Biochemist: The target is the putative antitermination protein Q from Escherichia coli.

Target sequence: MRDIQMVLERWGAWAASGNTGVDYSPIAAGFKGLLPSTAKPRPACSDDDGLIIENCLTRLKKKKPDEYSLLVAHYLLRISKRQIARTRKKSEKAIRIEMQIAEGFIDGCLSMLGVRLEMDDWLPKKVKND

Starting minibinder: GASLLRALRRIARAALDVDDGGFLAIRALIAVRQSGVTDEREQRRVLRRELRKLSPADRDELERAVIEAASKAPPSIQRLAARFIEDIRAVRQ

The predicted pose of the binder on its target:
């Protein structure tokens, strides 16, 4: 079972490297002053994986731009869910639910594409609860 | 020369914000990558098989997206995009 949170963390590291050609500055401007000044480097995904995930994110952006900006803020810009909640004047619980919906959208896109990511061969899988 | 996979990656990157044409380019990349085929001639056979599955309207949208993406790319990538456009046109009936 794919761990979509780890997938998006790897995407965020890849996108932060500037390889995407996508302009994230409008979202970053909404969180100015909250951006981490330094952070531990995160391992990135491959270019192929990054392009696949970014394409799924573009579909989310067109349909639900607020959910798209949530994923970018958290996974690319490294803003905590608590800080996002303060900025949007929502409870942290509401942000967690919105994040899970957005994550589910990307996971669903990957499933419909039938894609096996390169990182699927080396990322830990989620432990089954049943 | 440059591989078909490299050309598809460059086109897909350039087409990230292009409508459904960008998504179709990603599907082509996935099909060739996941085939496991390394020979370029065989990769083109896989690519053309995927292109035949598209509706005529989807092939037109993909072609438009590839042309737009190529206009922003260096000449070496433009030449690879031209070959991809040839593939798109070759499967049209």
């Amino acid at each position: 079972m794919r761990d979509i949170q780890m997938v998006l963390e790897r995407w965020g590291a890849w996108a932060a490297s500037g390889n995407t050609g996508v302009d994230y500055s409008p979202i970053a401007a909404g969180f100015k002053g909250l951006l981490p000044s330094t952070a531990k480097p995160r391992p990135a995904c491959s270019d192929d994986d990054g392009l696949i995930i970014e394409n799924c994110l573009t579909r989310l952006k067109k349909k639900k731009p607020d959910e798209y900006s949530l994923l970018v803020a958290h996974y690319l810009l490294r803003i905590s869910k608590r800080q996002i909640a303060r900025t949007r004047k929502k409870s942290e619980k509401a942000i967690r639910i919105e994040m899970q919906i957005a994550e589910g959208f990307i996971d669903g896109c990957l499933s419909m594409l039938g894609v096996r990511l390169e990182m699927d061969d080396w990322l830990p899988k989620k432990v089954k609860n049943d | 020369g440059a591989s078909l996979l490299r050309a598809l990656r460059r086109i897909a990157r350039a087409a990230l914000d292009v409508d459904d044409g960008g998504f179709l380019a990603i599907r082509a990349l996935i099909a060739v990558r996941q085939s496991g085929v390394t020979d370029e001639r065989e990769q083109r056979r896989v690519l053309r098989r995927e292109l035949r599955k598209l509706s005529p309207a989807d092939r037109d949208e993909l072609e438009r997206a590839v042309i737009e993406a190529a206009s922003k790319a260096p000449p070496s990538i433009q030449r690879l995009a031209a070959r991809f456009i040839e593939d798109i046109r070759a499967v049209r009936q």

Structural biologist: Every structure and outcome here is a computational prediction, not a laboratory measurement.

Biochemist: Weaker or stronger: the binder with Leu16→Thr/Phe23→Asn?

Structural biologist: Weaker, in the prediction. The binder's loop residue Leu16 lies against target Leu51 and Glu54, while its Phe23, in helix 2, meets target Asn55, Arg59 and Leu113. The variant cannot be placed confidently. Both mutations remove hydrophobic surface, so either could be responsible.

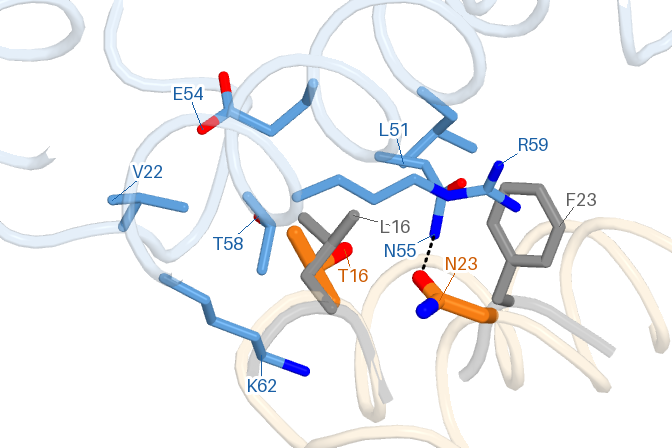
Leu16→Thr/Phe23→Asn, with old side chains gray, new ones orange, and target residues including Leu51, Glu54, Asn55 and Arg59 blue. Dashes in these pictures mark polar contacts in a single prediction; a bond that most other predictions lack is treated as absent in the text.

Biochemist: Does Arg13→Thr make a better or a worse binder?

Structural biologist: A worse one, as modelled. From binder helix 1, Arg13 hydrogen-bonds to the target's Asn19 backbone, forms a salt bridge with its Asp47 and rests on its Leu51. Threonine is probably too short to substitute, and it lacks the charge.

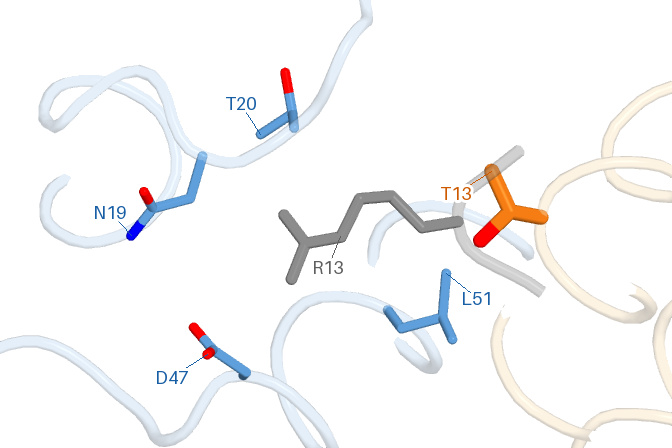
Arg13→Thr beside target Asn19, Thr20, Asp47 and Leu51.

Biochemist: How would Gly22→Asn change engagement with the target?

Structural biologist: It weakens predicted engagement. Gly22, in binder helix 2, only grazes target Asn55. A side chain may crowd that spot, though there is no reliable pose to confirm it.

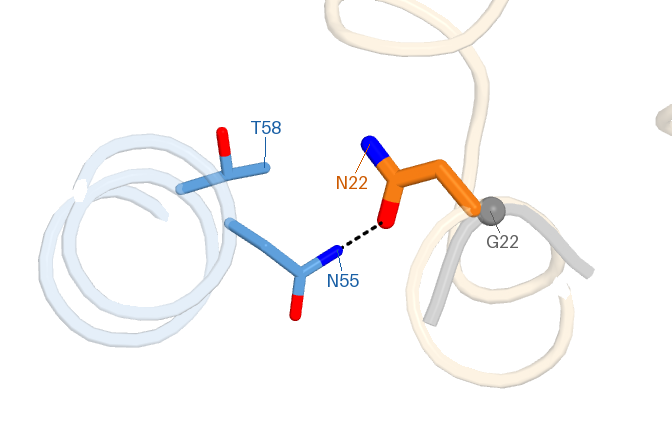
Gly22→Asn near target Asn55 and Thr58.

Biochemist: The Ile30→Leu variant and the running best bind about equally. True or false?

Structural biologist: False; it is predicted to bind worse. Ile30, in binder helix 2, sits on a hydrophobic patch of target Ile52, Leu113 and Val115. Leucine is similarly greasy but branches differently, suggesting that shape matters here.

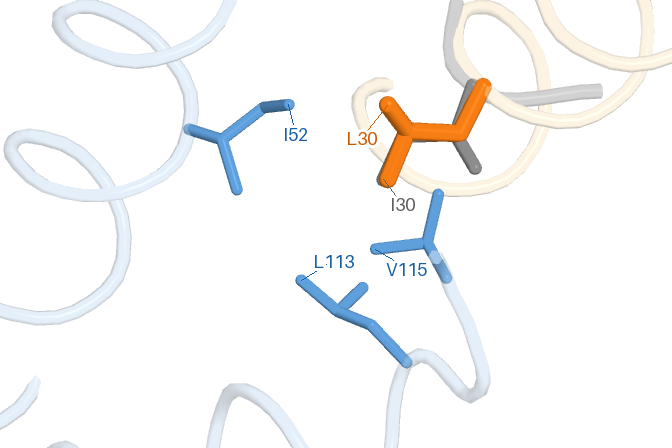
Ile30→Leu with target Ile52, Leu113 and Val115.

Biochemist: How does Ile26→Val alter the interaction?

Structural biologist: The computed interaction is diminished. Ile26, also in binder helix 2, nestles against target Leu51, Ile52 and Asn55. Valine is one carbon smaller and may leave that space underfilled.

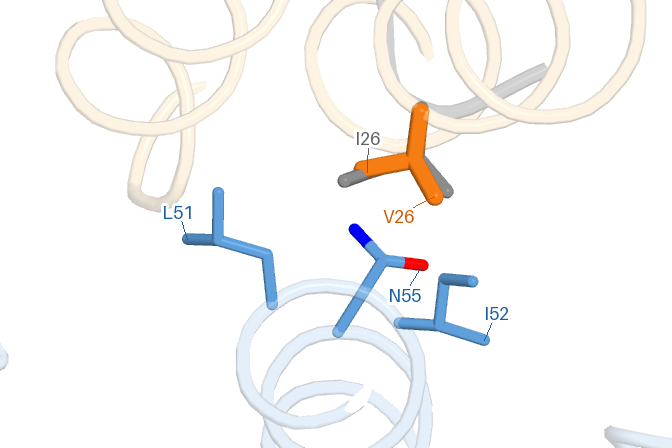
Ile26→Val with target Leu51, Ile52 and Asn55.

Biochemist: Is binding weaker or stronger with Arg9→Trp/Arg13→Ser?

Structural biologist: Predicted to be weaker. Arg9, in binder helix 1, forms a salt bridge with target Asp48, beside the binder's Arg13 bridge to target Asp47. Neither replacement can pair with these acids by charge, but this trial cannot separate their effects.

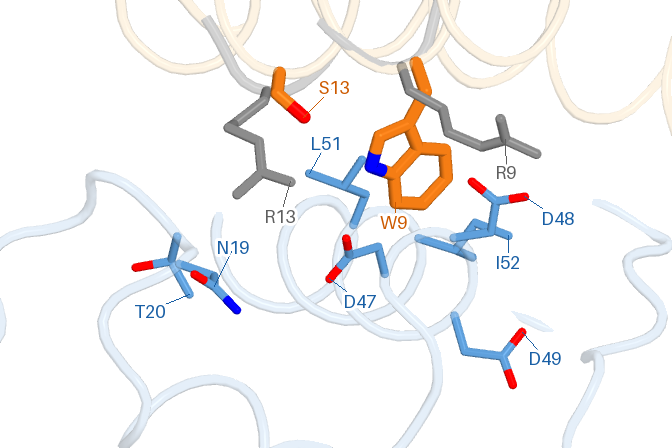
Arg9→Trp/Arg13→Ser overlaid on the earlier design's pose, near target Asn19, Asp47, Asp48 and Leu51.

Biochemist: Is the binder better or worse with Arg13→Phe?

Structural biologist: Worse, by prediction. A ring could in principle cover target Leu51, but it cannot reproduce arginine's polar links to target Asn19 and Asp47. Bulk alone seems insufficient.

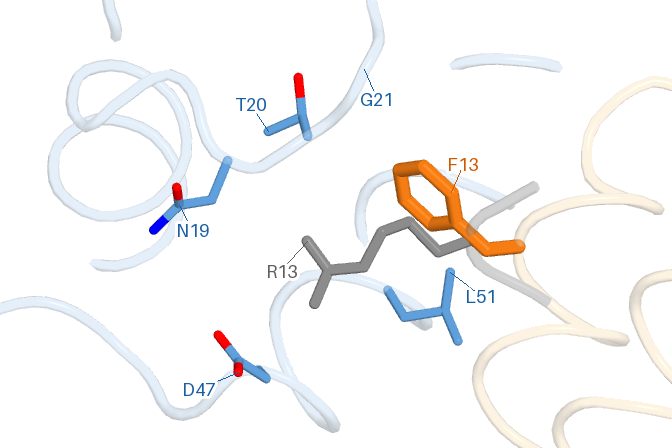
Arg13→Phe near target Asn19, Asp47 and Leu51.

Biochemist: What would Val18→Asp/Gln34→Phe do to engagement?

Structural biologist: It weakens modelled engagement. The binder's loop residue Val18 has no steady target contact. Its Gln34, in helix 2, hydrogen-bonds to the backbone of target Gly114 and Arg116 and touches target Val115. Phenylalanine cannot make those bonds, a plausible cause, although the loop mutation may contribute.

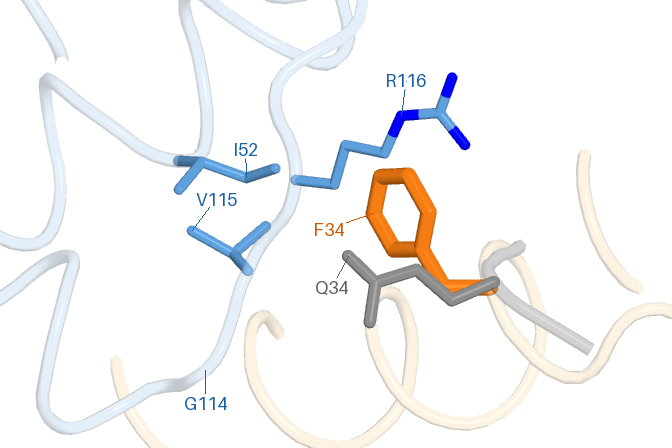
Gln34→Phe with target Gly114, Val115 and Arg116.

Biochemist: True or false: Arg13→Gln/Ile30→Ala binds about as well as the running best.

Structural biologist: False; expected binding is worse. Glutamine lacks the charge that pairs with target Asp47, and alanine offers little to target Ile52, Leu113 and Val115. Either loss could matter.

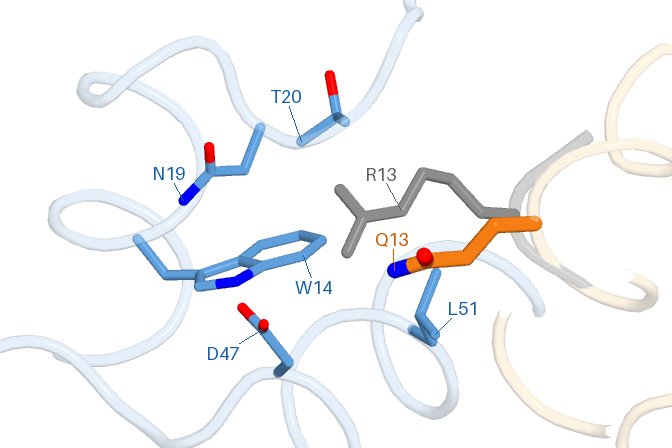
Arg13→Gln superimposed on the earlier design's pose, with target Asn19, Asp47 and Leu51.

Biochemist: How is the interaction affected by Arg9→Gln/Phe23→Ser?

Structural biologist: It is diminished in the prediction. The binder gives up a charge facing target Asp48 and the ring against target Asn55, Arg59 and Leu113. No trustworthy pose emerges, and the cost of each mutation is unresolved.

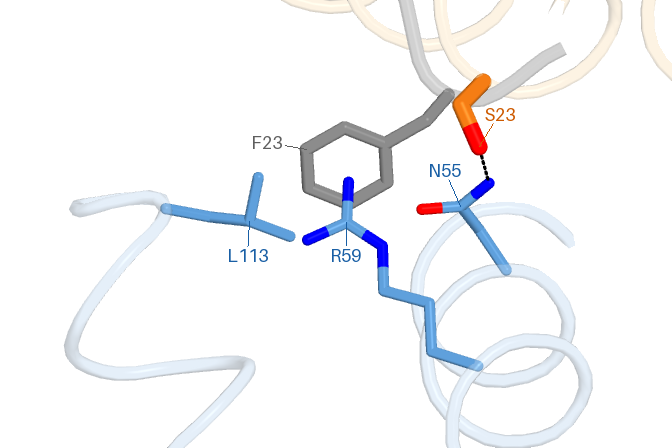
Phe23→Ser with target Asn55, Arg59 and Leu113.

Biochemist: Weaker or stronger with Arg13→Leu?

Structural biologist: Weaker, as computed. Leucine might suit target Leu51, but like threonine and phenylalanine it falls short of arginine. The position appears to need long reach combined with a charged, hydrogen-bonding tip.

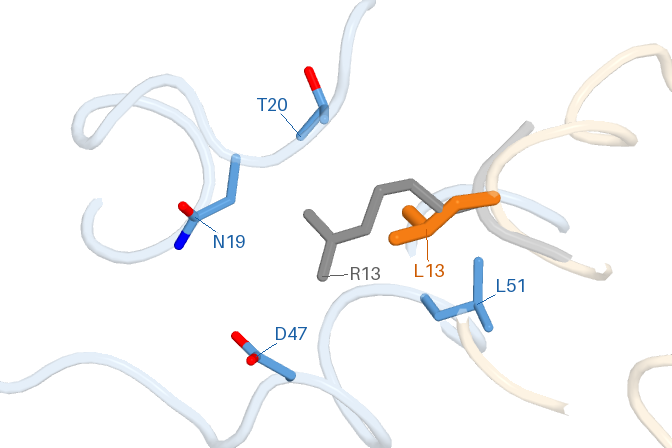
Arg13→Leu beside target Asn19, Thr20, Asp47 and Leu51.

Biochemist: Does Arg33→Gln give a better or a worse binder?

Structural biologist: A worse one is predicted. Arg33, in binder helix 2, leans on target Asp48, forms a salt bridge with target Asp49 and hydrogen-bonds to the target's Arg116 backbone. Shorter, neutral glutamine probably cannot serve all those partners.

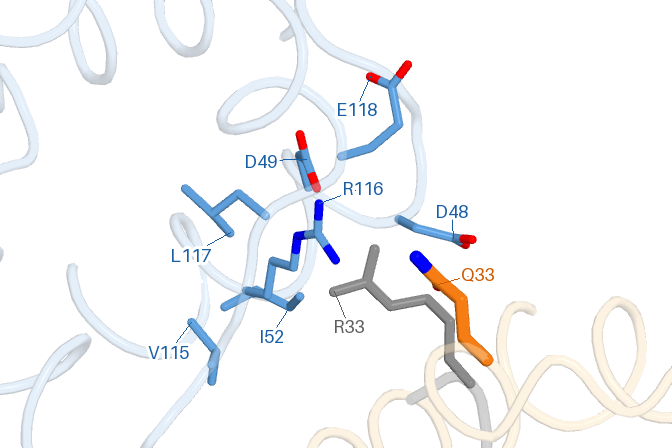
Arg33→Gln near target Asp48, Asp49 and Arg116.

Biochemist: How would Phe23→Ile change engagement?

Structural biologist: It weakens computed engagement. Isoleucine keeps the position hydrophobic, so the surface formed by target Asn55, Arg59 and Leu113 may prefer a broad, flat ring. The starting design remains the running best.

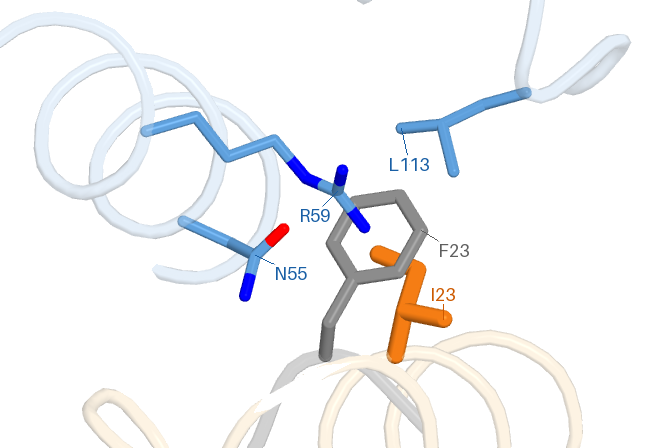
Phe23→Ile with target Asn55, Arg59 and Leu113.

Biochemist: Val18→Glu leaves binding about equal to the running best. True or false?

Structural biologist: False; predicted binding is better, and this becomes the running best. Neither side chain at this loop position steadily contacts the target. Elsewhere, binder Leu16 gains packing against target Asn55 and binder Asp19 against target Lys62, while binder Arg33 stops resting on target Asp48. The effect may be indirect; the contacts do not clearly explain it.

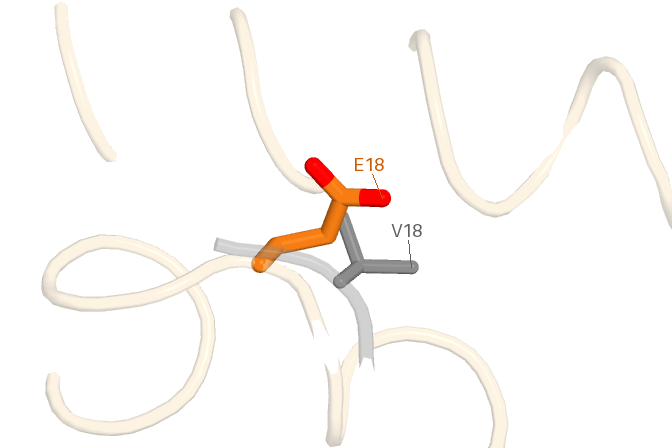
Val18→Glu, with no target residue close enough to be drawn.

Biochemist: How does adding Ala12→Glu alter the interaction?

Structural biologist: The predicted interaction is greatly diminished, so the mutation is dropped. Ala12, in binder helix 1, just brushes target Leu51. Glutamate would bring bulk and negative charge to a hydrophobic residue with acidic neighbours, probably a poor match on both counts.

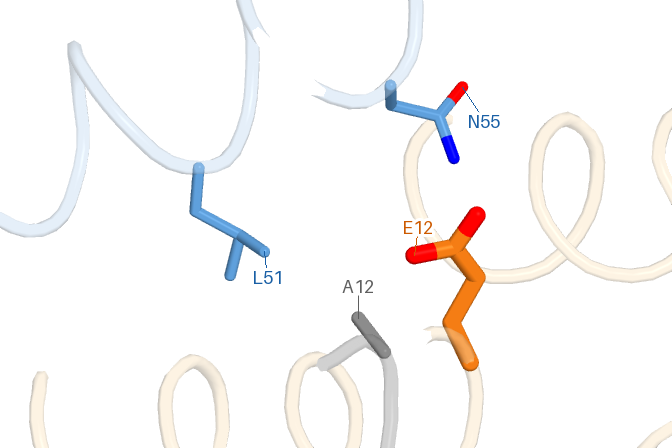
Ala12→Glu placed on the earlier design's pose, beside target Leu51 and Asn55.

Biochemist: Weaker or stronger: the binder with Leu29→Phe?

Structural biologist: Much stronger in the prediction, and it joins Glu18 in the running best. Leu29, in binder helix 2, hardly reaches target Leu51, whereas phenylalanine settles against target Asp48 and Ile52. The larger ring seems to fill unused space. Binder Arg33 also gains salt bridges with target Asp48 and Asp49, and target Leu51 gains packing from binder Arg13 while losing it from binder Leu16.

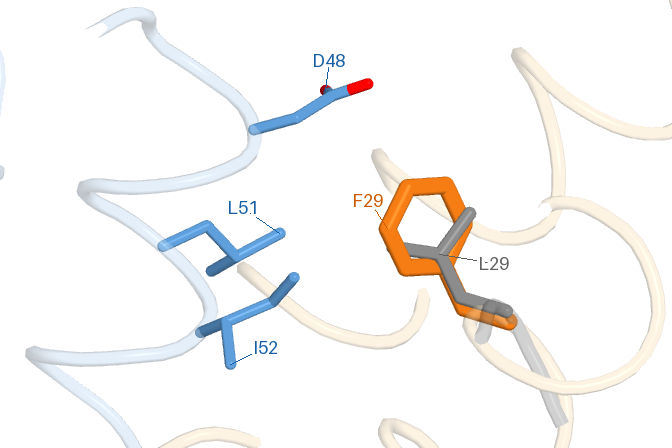
Leu29→Phe with target Asp48, Leu51 and Ile52.

Biochemist: Better or worse with Arg9→Ala/Asp19→Glu?

Structural biologist: Better, as modelled, and both mutations enter the running best. Binder Ala9 only skims target Leu51, giving up arginine's packing and salt bridge with target Asp48. Binder Arg33 also loses its bridge to that aspartate, but binder Arg6, in helix 1, forms one, which may compensate. In the binder's loop, Glu19 still touches target Lys62 but without the former salt bridge. These contacts do not readily explain the gain, and neither mutation can be credited alone.

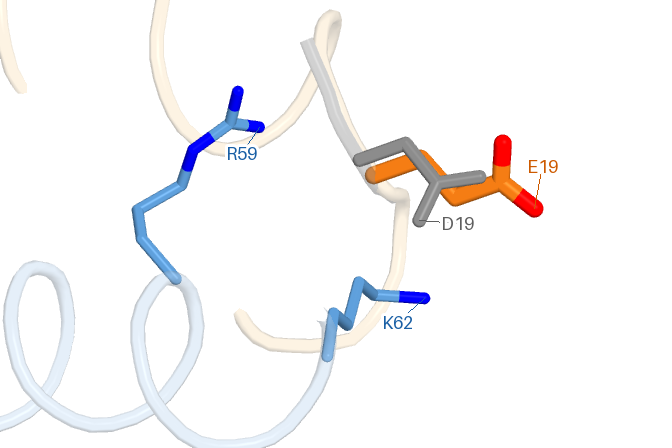
Asp19→Glu near target Arg59 and Lys62.

Biochemist: How would Arg13→Tyr/Arg33→Phe change engagement?

Structural biologist: It sharply weakens predicted engagement, so the running best stands. There, binder Arg13 hydrogen-bonds to the target's Asn19 backbone and lies against its Thr20 and Leu51, while binder Arg33 bonds to the target's Arg116 backbone. The rings probably cannot reproduce those backbone bonds, though the variant's placement is uncertain and either mutation could dominate.

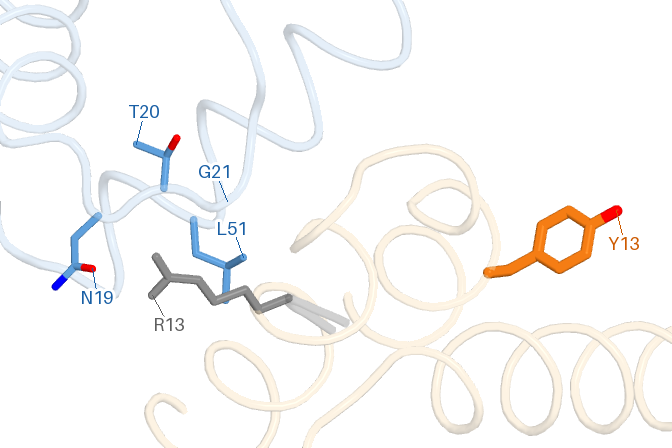
Arg13→Tyr overlaid on the earlier design's pose, with target Asn19, Thr20, Gly21 and Leu51.

Biochemist: Which design is best overall?

Structural biologist: The one carrying Arg9→Ala/Val18→Glu/Asp19→Glu/Leu29→Phe. It is predicted to bind far better than the start, with a confidently modelled interface.

Final sequence: GASLLRALARIARAALDEEDGGFLAIRAFIAVRQSGVTDEREQRRVLRRELRKLSPADRDELERAVIEAASKAPPSIQRLAARFIEDIRAVRQ

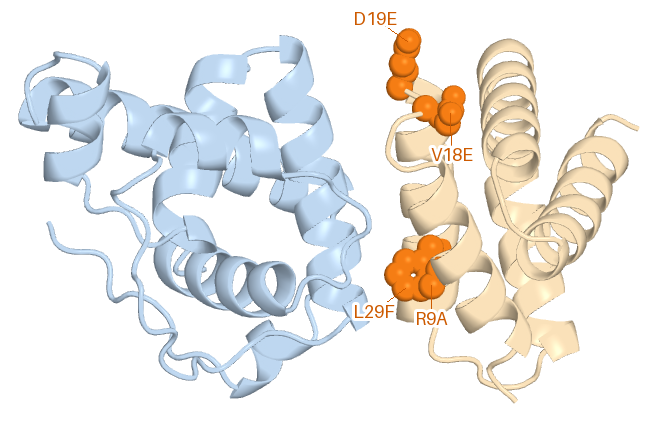
The whole final complex, with the target pale blue, the binder pale orange and side chains that differ from the start as orange spheres.

Biochemist: What does this target want from a binder?

Structural biologist: The predictions favor a closely fitted hydrophobic face on binder helix 2, covering target Leu51, Ile52, Leu113 and Val115. That means isoleucine at binder positions 26 and 30 and phenylalanine at 23 and 29.

Around it, they favor long polar side chains that reach the backbone of target loops: binder Arg13 to target Asn19, binder Arg33 to target Arg116, and binder Gln34 to target Gly114 and Arg116, although that glutamine is never varied alone. The final model also pairs binder Arg6 with target Asp48 and binder Asp20 with target Arg59. On the binder, Glu18 is favored without a steady contact, and Ala9 with Glu19 as a pair.

They argue against enlarging the binder's Ala12 or Gly22 into polar residues, replacing its Arg13 or Arg33 with neutral ones, and trimming or reshaping its Phe23, Ile26 or Ile30, even conservatively.